User: How does an antibody grip a small, mostly helical surface where charged side chains lie among exposed aromatic and aliphatic ones? The target is a MurR/RpiR family transcriptional regulator from Ectobacillus funiculus, possibly just one domain of it.

Target: MTGSNHIIKNKIHILYPSFTNSEQKVAQTVLPTGADVIYFSITELASTAAVVEATILRFCRRLACTGYQEYQLPNT

Starting antibody Fv: VH: EVQLQQSGAELVRPGASVKLSCTASGFTITSYFIHWVKQRPEQGLEWIGRIIVSKGITRYAPKFQDKATITADTSSNTAYLQLSSLTSEDTAVYYCTREPIYNHGSEEYWGQGTTLTVSS VL: DIQMTQTTSSLSASLGDRVTISCRASQDILNYLNWYQQKPDGTVKLLIYYAKKLASGVPSRFSGSGSGTDYSLTISNLEQEDIATYFCQQYFSSSWTFGGGTKLEIK

Predicted starting complex, target first:
Amino acid sequence: MTGSNHIIKNKIHILYPSFTNSEQKVAQTVLPTGADVIYFSITELASTAAVVEATILRFCRRLACTGYQEYQLPNT
Amino acid sequence: EVQLQQSGAELVRPGASVKLSCTASGFTITSYFIHWVKQRPEQGLEWIGRIIVSKGITRYAPKFQDKATITADTSSNTAYLQLSSLTSEDTAVYYCTREPIYNHGSEEYWGQGTTLTVSS
Amino acid sequence: DIQMTQTTSSLSASLGDRVTISCRASQDILNYLNWYQQKPDGTVKLLIYYAKKLASGVPSRFSGSGSGTDYSLTISNLEQEDIATYFCQQYFSSSWTFGGGTKLEIK
Repeated sequence: MTGSNHIIKNKIHILYPSFTNSEQKVAQTVLPTGADVIYFSITELASTAAVVEATILRFCRRLACTGYQEYQLPNT
Repeated sequence: EVQLQQSGAELVRPGASVKLSCTASGFTITSYFIHWVKQRPEQGLEWIGRIIVSKGITRYAPKFQDKATITADTSSNTAYLQLSSLTSEDTAVYYCTREPIYNHGSEEYWGQGTTLTVSS
Repeated sequence: DIQMTQTTSSLSASLGDRVTISCRASQDILNYLNWYQQKPDGTVKLLIYYAKKLASGVPSRFSGSGSGTDYSLTISNLEQEDIATYFCQQYFSSSWTFGGGTKLEIK
């Protein structure tokens, strides 16, 4: 039971109290998608979650900064 | 009105395959995950898997990895569940349900269920 | 996999009663929990999402509570149409799992 999906969920859990309301919307949209979120553009996520793209970028940075030497982001 | 209309009851023999359908009206499936759920009277509800319709990406529970194939046809607004190598353990009611891909909250609708009977 | 446990498999109560159905997750699921009602005819309906949020069109006598690993569904002022089986389900994982269900009967 290992993989990037577990790591992303744990990072979201740890960071959740520090998320802004907009970042929480991103988390609630992304979590059901899990690791497959890499197949969605930042524009797709922003427009559907009703946030600006900067919010998506900040969300991604928080997840990446806490584990940038991680298991694997095939092309990041 | 949002609806998920599932295909009718099936009676099949062991070893065969079957393809169940789930047709959406009142929304377009490309904006949703479509999930499939199995229910046997004694076993409760079991998640089979789902498809991200816009991307064609599937995930399955380990138990169903070699049993189930989930597909979608956007032109007919229909999702499918194919079950192979049927046994009596596959006798159940099968539900489809939707989950929004991008949403601030969750709105789910369930199909009416399709009864599959695998008789020896 | 995240196991969901409903220890009470059936429950009998009177009209007008307040009933509470419990659900426990094998790990913290961050309130990513749904409650479903399945009527005897097989119809499945979402009641509560994100542990505490009432789904559209659901009467306010239904409410959800809990956090972490322990969650509850409360039905106040029980009515005849509440005869059903109630399931919890986690969606914290991309692989859904369901509780075993609690069958509610009205005596």

Reply: It has to cover the greasy groups without leaving the polar ones unpartnered. At the start, the heavy chain meets the target around Asp36, Tyr39, Phe40 and Glu44, and the light chain around Lys9, His13, Tyr16, Gln28 and Leu31. All structures and outcomes here are computed from a model of the interface, not measured.

Numbering runs sequentially along each chain. Antibody residues are marked heavy or light, and the rest are the target's. Each round is compared with the parent sequence, the best design so far.

User: What happens with heavy N103V + light Y32F + light S93A? Light Tyr32 rests on Gln28 and Leu31, light Ser93 grazes Lys9, and heavy Asn103 has no steady partner.

Reply: Predicted affinity is about the same, so the parent sequence stays. The variant has no reliable pose, leaving the effect of removing these polar groups unclear.

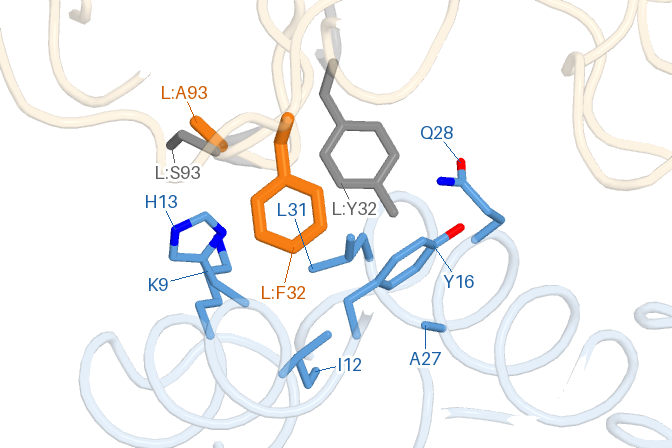
Light Y32F + S93A near target Lys9, Gln28 and Leu31, with old side chains gray, new ones orange and target residues blue. Only one of the repeated predictions is pictured each time, with dashes for its possible hydrogen bonds; a bond that most other predictions lack is treated as absent in the text.

User: And light F92Y + S93D + S94G? In CDR-L3, light Phe92 lies against Lys9 and Leu31, both serines brush Lys9, and light Ser94 also skims Pro32.

Reply: Predicted binding is stronger, and this becomes the parent sequence. Light Tyr92 hydrogen-bonds to His6, packs on His6 and Lys9, and forms a backbone hydrogen bond with Lys9. Light Asp93 and Gly94 make only glancing contact. The added hydroxyl may suit this polar end of the site, but no mutation can be credited alone.

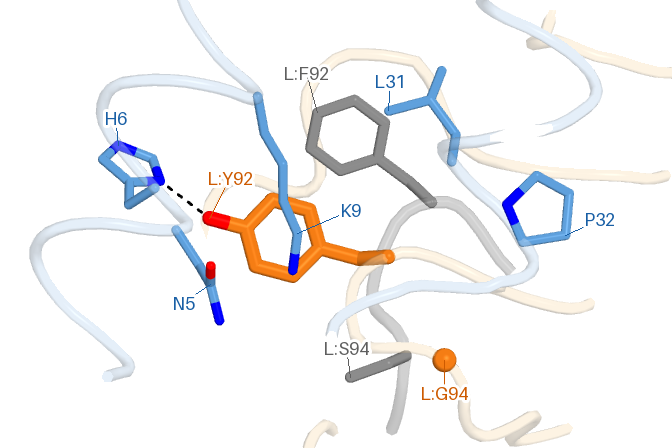
Light F92Y + S94G near target His6, Lys9 and Pro32.

User: Heavy Ile57 packs on Tyr39. What does heavy I57T do?

Reply: It is expected to reduce affinity, and no dependable pose emerges. Threonine keeps the branching but is smaller and polar, so it probably covers the aromatic ring less well.

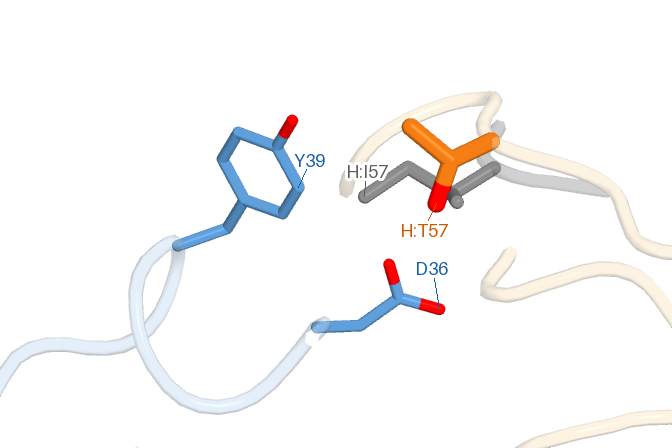
Heavy I57T near target Asp36 and Tyr39.

User: What about heavy I101L, where the isoleucine touches Thr48 and makes a backbone hydrogen bond with Thr29?

Reply: Predicted affinity holds level, and the mutation is not kept. Leucine still packs on Thr48, though the Thr29 bond is absent. Either aliphatic shape seems to serve.

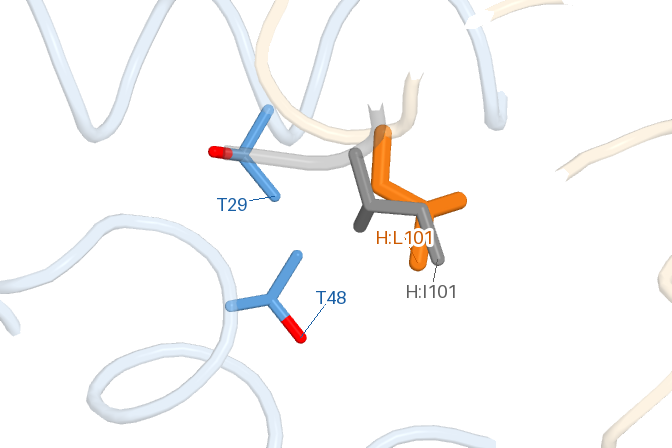
Heavy I101L near target Thr29 and Thr48.

User: Light Tyr91 sits against Pro32. How does light Y91F fare?

Reply: There is little change in predicted binding, so the parent sequence stands. Phenylalanine has no steady contact, while heavy Asn103 gains a backbone hydrogen bond with Gln28. The hydroxyl looks dispensable here.

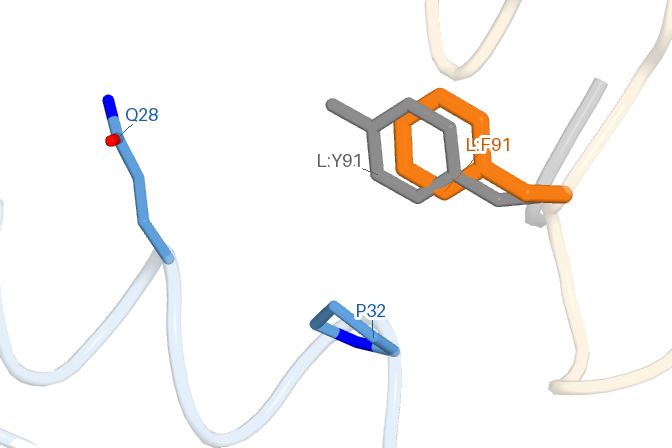
Light Y91F near target Gln28 and Pro32.

User: Next is light Y32D. That tyrosine now packs on Lys9 and Leu31 and hydrogen-bonds to the Lys9 backbone.

Reply: Predicted affinity rises sharply, giving a new parent sequence. Light Asp32 forms a salt bridge with Lys9, and light Tyr50 settles onto Gln28 and Leu31, although light Leu30 and Tyr50 lose hydrogen bonds to His13. The charge pair probably helps, and removing a bulky ring may also let its neighbours fit better.

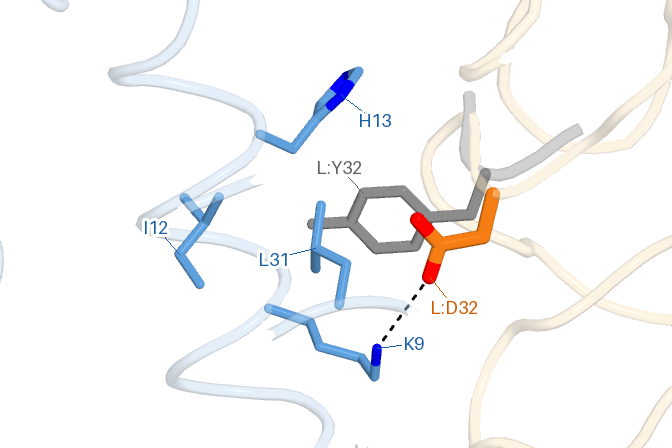
Light Y32D near target Lys9, His13 and Leu31.

User: Consider heavy I52L + heavy K55M + light K53S. Heavy Ile52 contacts Asp36 and Phe40, heavy Lys55 bonds to the Tyr39 backbone and pairs with Glu44, and light Lys53 just reaches Tyr16 and Gln24.

Reply: Predicted binding is far weaker, with no trustworthy pose. Methionine can supply neither the salt bridge nor the side-chain hydrogen bond, which makes it a likely cause, though the other mutations may contribute.

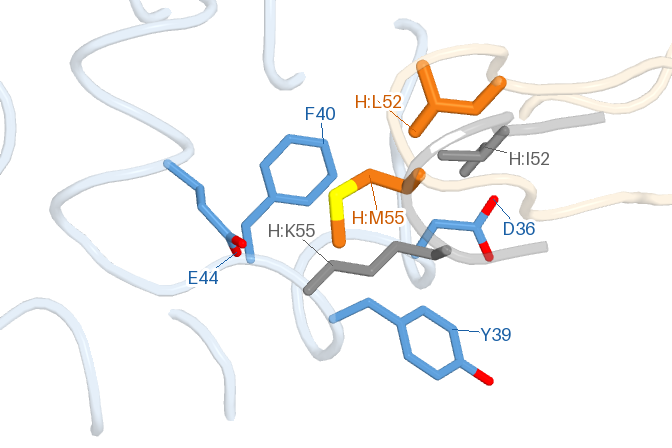
Heavy K55M + I52L near target Asp36, Tyr39, Phe40 and Glu44.

User: Heavy Asn103 currently touches Lys25 and Ala49 and hydrogen-bonds to the Thr48 backbone. What follows from heavy N103F?

Reply: Predicted affinity falls. The pose shifts, and the ring lands on His13, Tyr16, Gln28 and Leu31, while light Asn31 and Tyr49 lose their contacts with His13 and Gln28. It apparently competes for surface that the light chain already covers.

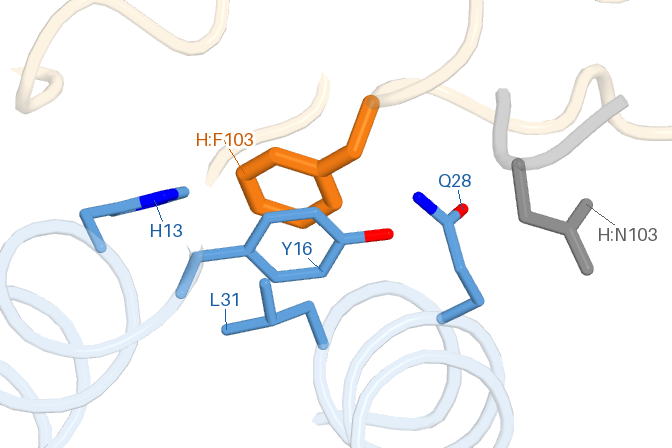
Heavy N103F near target His13, Tyr16, Gln28 and Leu31, with the old binder laid onto the new pose.

User: And heavy H104F next door, where the histidine has no steady contact?

Reply: This is expected to reduce affinity greatly, and the model finds no convincing pose. The contacts don't explain it, though the histidine may help shape CDR-H3.

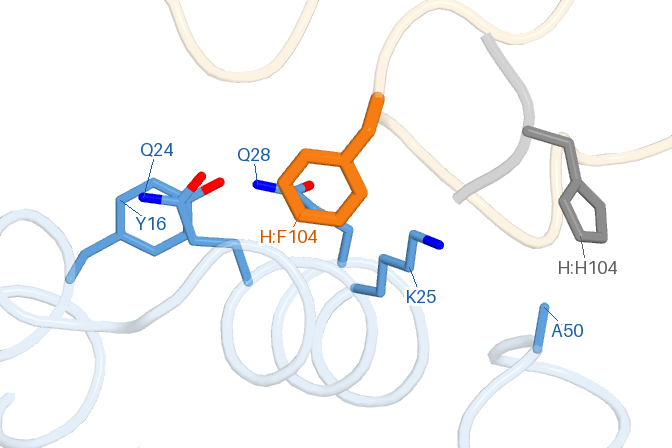
Heavy H104F, laid onto the parent's pose, near target Gln24, Lys25, Gln28 and Ala50.

User: What of heavy I57L + heavy Y102M + light Y50V? Heavy Ile57 lies on Tyr39, heavy Tyr102 grazes Gln28, and light Tyr50 spans Tyr16, Gln28 and Leu31.

Reply: Predicted affinity falls steeply. Heavy Leu57 keeps Tyr39 and heavy Met102 reaches Ala49 and Ala50, but light Val50 has no steady partner. Valine is probably too short to replace the ring's broad coverage, although its effect is not isolated.

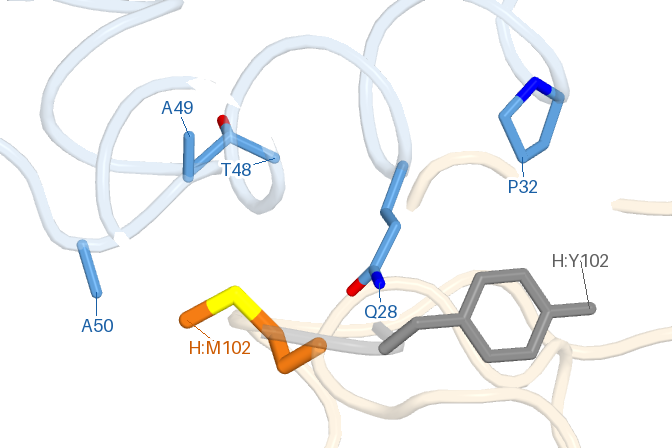
Heavy Y102M near target Gln28, Ala49 and Ala50.

User: Then comes heavy H104Y + light Y92F. Heavy His104 has no regular partner, while light Tyr92 hydrogen-bonds to His6 and holds Lys9 through packing and a backbone bond.

Reply: Predicted binding is much weaker. In a shifted pose, light Phe92 only packs on His6, and heavy Tyr104 finds nothing steady. The missing hydroxyl may matter, but replacing heavy His104 alone was already costly in the predictions, so the blame cannot be divided.

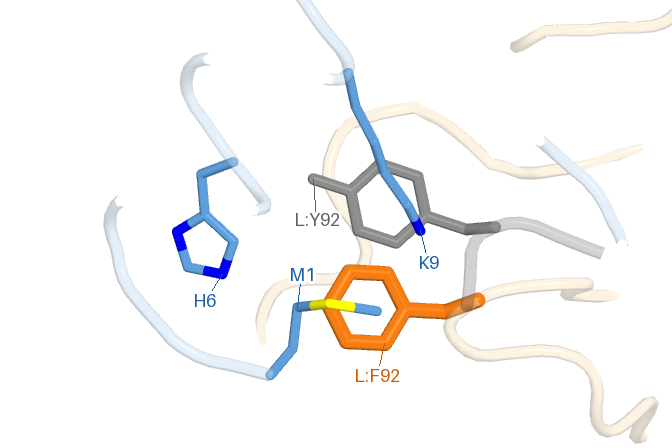
Light Y92F near target Met1, His6 and Lys9.

User: Light Asn31 packs on His13. What does light N31K bring?

Reply: A fall in predicted affinity. The lysine makes no lasting contact, the pose moves, and light Tyr50 leaves Tyr16. A long cationic side chain may sit poorly near His13 and Lys9.

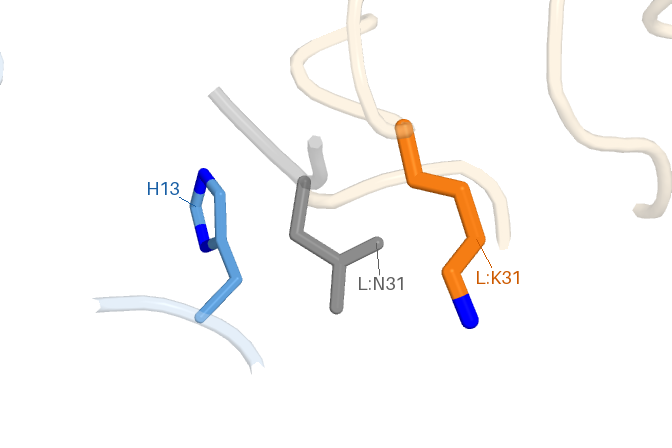
Light N31K near target His13.

User: How about heavy Y102S + light D32M? Heavy Tyr102 only brushes Gln28, and light Asp32 holds the salt bridge to Lys9.

Reply: The pair is expected to enhance affinity and becomes the parent sequence. The pose shifts, with light Met32 packing on Gln28, Leu31 and Pro32, and heavy Ser102 skimming Gln28 and Thr48. Heavy Arg50 gains a hydrogen bond to the Thr33 backbone, and light Asp28 reaches His13.

So the salt bridge at light position 32 is not essential. Flexible methionine plausibly fits the largely nonpolar patch, and both it and aspartate avoid a rigid ring. The serine may share the credit.

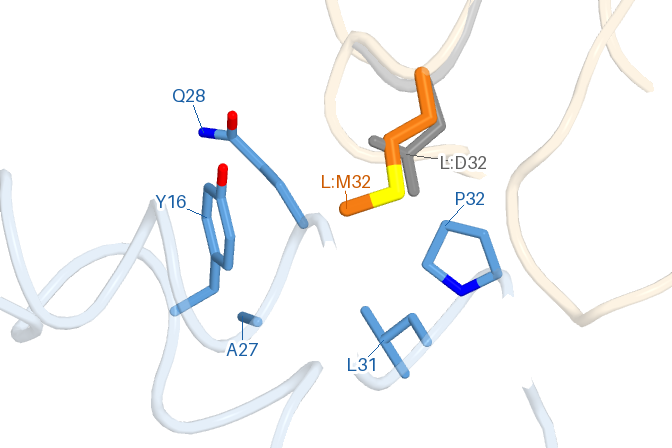
Light D32M near target Gln28, Leu31 and Pro32, with the old binder laid onto the new pose.

User: What happens with heavy R50Y + light D28P? Besides its Thr33 bond, heavy Arg50 forms a salt bridge with Asp36, and light Asp28 rests on His13.

Reply: Predicted binding is weaker. Heavy Tyr50 hydrogen-bonds to Asp36 but misses Thr33, while light Pro28 still touches His13. A neutral hydroxyl is probably a poorer partner for the carboxylate, though proline could also strain CDR-L1.

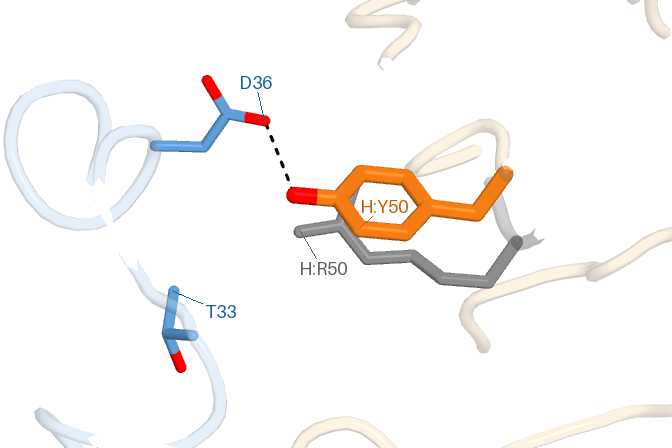
Heavy R50Y near target Thr33 and Asp36.

User: And heavy K55E + light Y91L? Heavy Lys55 engages the Tyr39 backbone, Phe40 and Glu44, and light Tyr91 packs on Pro32.

Reply: Predicted affinity drops a long way, and no pose is reliable. Glutamate would face Glu44 with a like charge. That fits the earlier methionine result, but in neither round is the lysine changed alone.

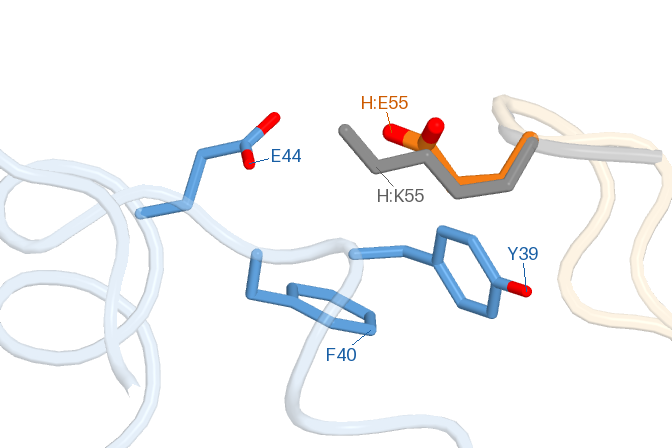
Heavy K55E, laid onto the parent's pose, near target Tyr39, Phe40 and Glu44.

User: What about light Y91V + G94S? Both old residues meet Pro32, the tyrosine by packing and the glycine through a backbone-to-backbone hydrogen bond.

Reply: They are expected to reduce affinity. Both replacements make only faint contact, the backbone bond disappears, and light Tyr50 loses its hydrogen bonds to Tyr16 and Gln28. The loop may need a ring at 91, glycine's freedom at 94, or both.

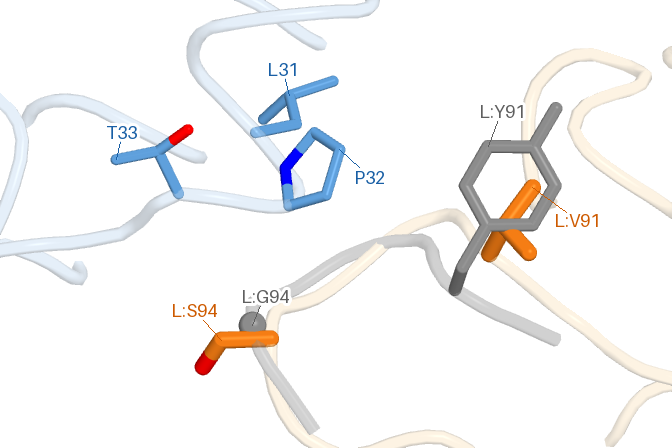
Light G94S + Y91V near target Leu31, Pro32 and Thr33.

User: Heavy Ile52 lies on Phe40, and light Leu30 on His13 and Tyr16. How does heavy I52Q + light L30V compare?

Reply: Predicted affinity falls. Heavy Gln52 still touches Phe40, but the pose shifts, and light Val30 contacts Lys9, Asn10 and His13 without reaching Tyr16. A polar amide and a shorter side chain may each cover these aromatic residues less well.

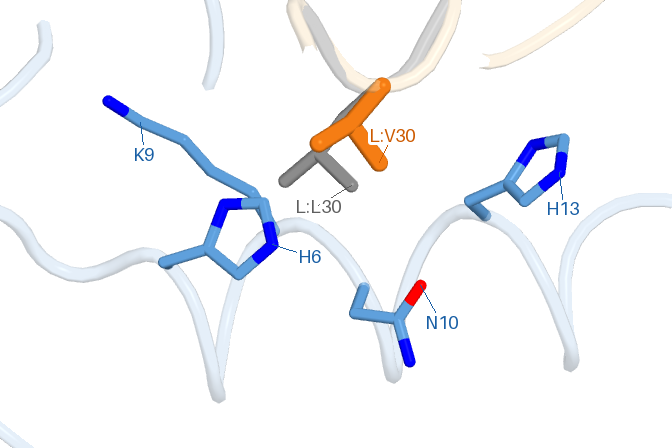
Light L30V near target Lys9, Asn10 and His13, with the old binder laid onto the new pose.

User: Heavy Glu107 has no steady target contact. What does heavy E107D do?

Reply: Predicted binding is essentially unchanged, and the parent sequence stays. Aspartate keeps the charge and likewise finds no partner.

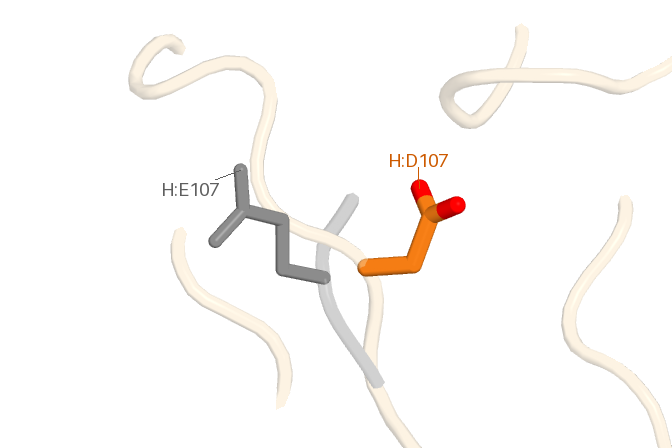
Heavy E107D, with no target residue close enough to draw.

User: Which design is best overall?

Reply: The one carrying heavy Y102S and light Y32M + F92Y + S93D + S94G. Its predicted binding is far stronger than the start's, with moderate confidence in the interface.

Final design: VH: EVQLQQSGAELVRPGASVKLSCTASGFTITSYFIHWVKQRPEQGLEWIGRIIVSKGITRYAPKFQDKATITADTSSNTAYLQLSSLTSEDTAVYYCTREPISNHGSEEYWGQGTTLTVSS VL: DIQMTQTTSSLSASLGDRVTISCRASQDILNMLNWYQQKPDGTVKLLIYYAKKLASGVPSRFSGSGSGTDYSLTISNLEQEDIATYFCQQYYDGSWTFGGGTKLEIK

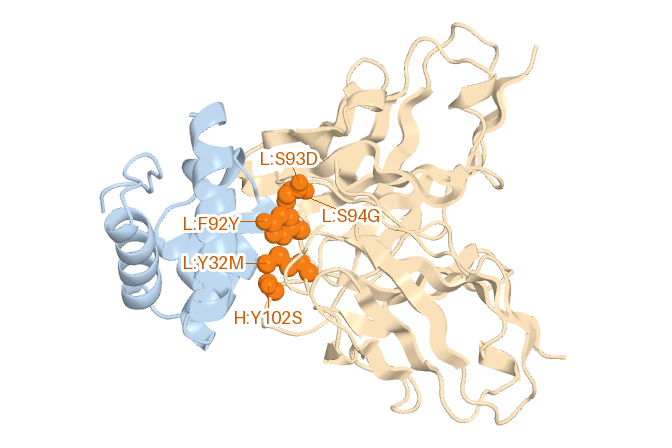
The final complex, with the target pale blue, the binder pale orange and side chains that differ from the start as orange spheres.

User: So what does this target want from a binder?

Reply: On the heavy chain, the predictions favor positive charges facing the acids: Arg50 for target Asp36, and Lys55 for target Glu44. Between them, heavy Phe33 and Ile52 cover Phe40, and heavy Ile57 covers Tyr39. In CDR-H3, they favor keeping heavy Asn103 and His104, which meet Lys25, Ala49 and Ala50.

On the light chain, they favor Leu30 against target His13 and Tyr16, a flexible Met32 against target Gln28, Leu31 and Pro32, and a Tyr50 that hydrogen-bonds to target Tyr16 and Gln28. Light Tyr91 and Gly94 hold Pro32. In the final pose, light Tyr92 hydrogen-bonds to His13 and light Asp93 pairs with Lys9.

The predictions argue against phenylalanine at heavy 103 or 104, threonine at heavy 57, lysine at light 31 and a return to tyrosine at light 32. Less certainly, since these changes come in groups, they discourage removing the positive charges at heavy 50 and 55 or shrinking light 30, 50 and 91.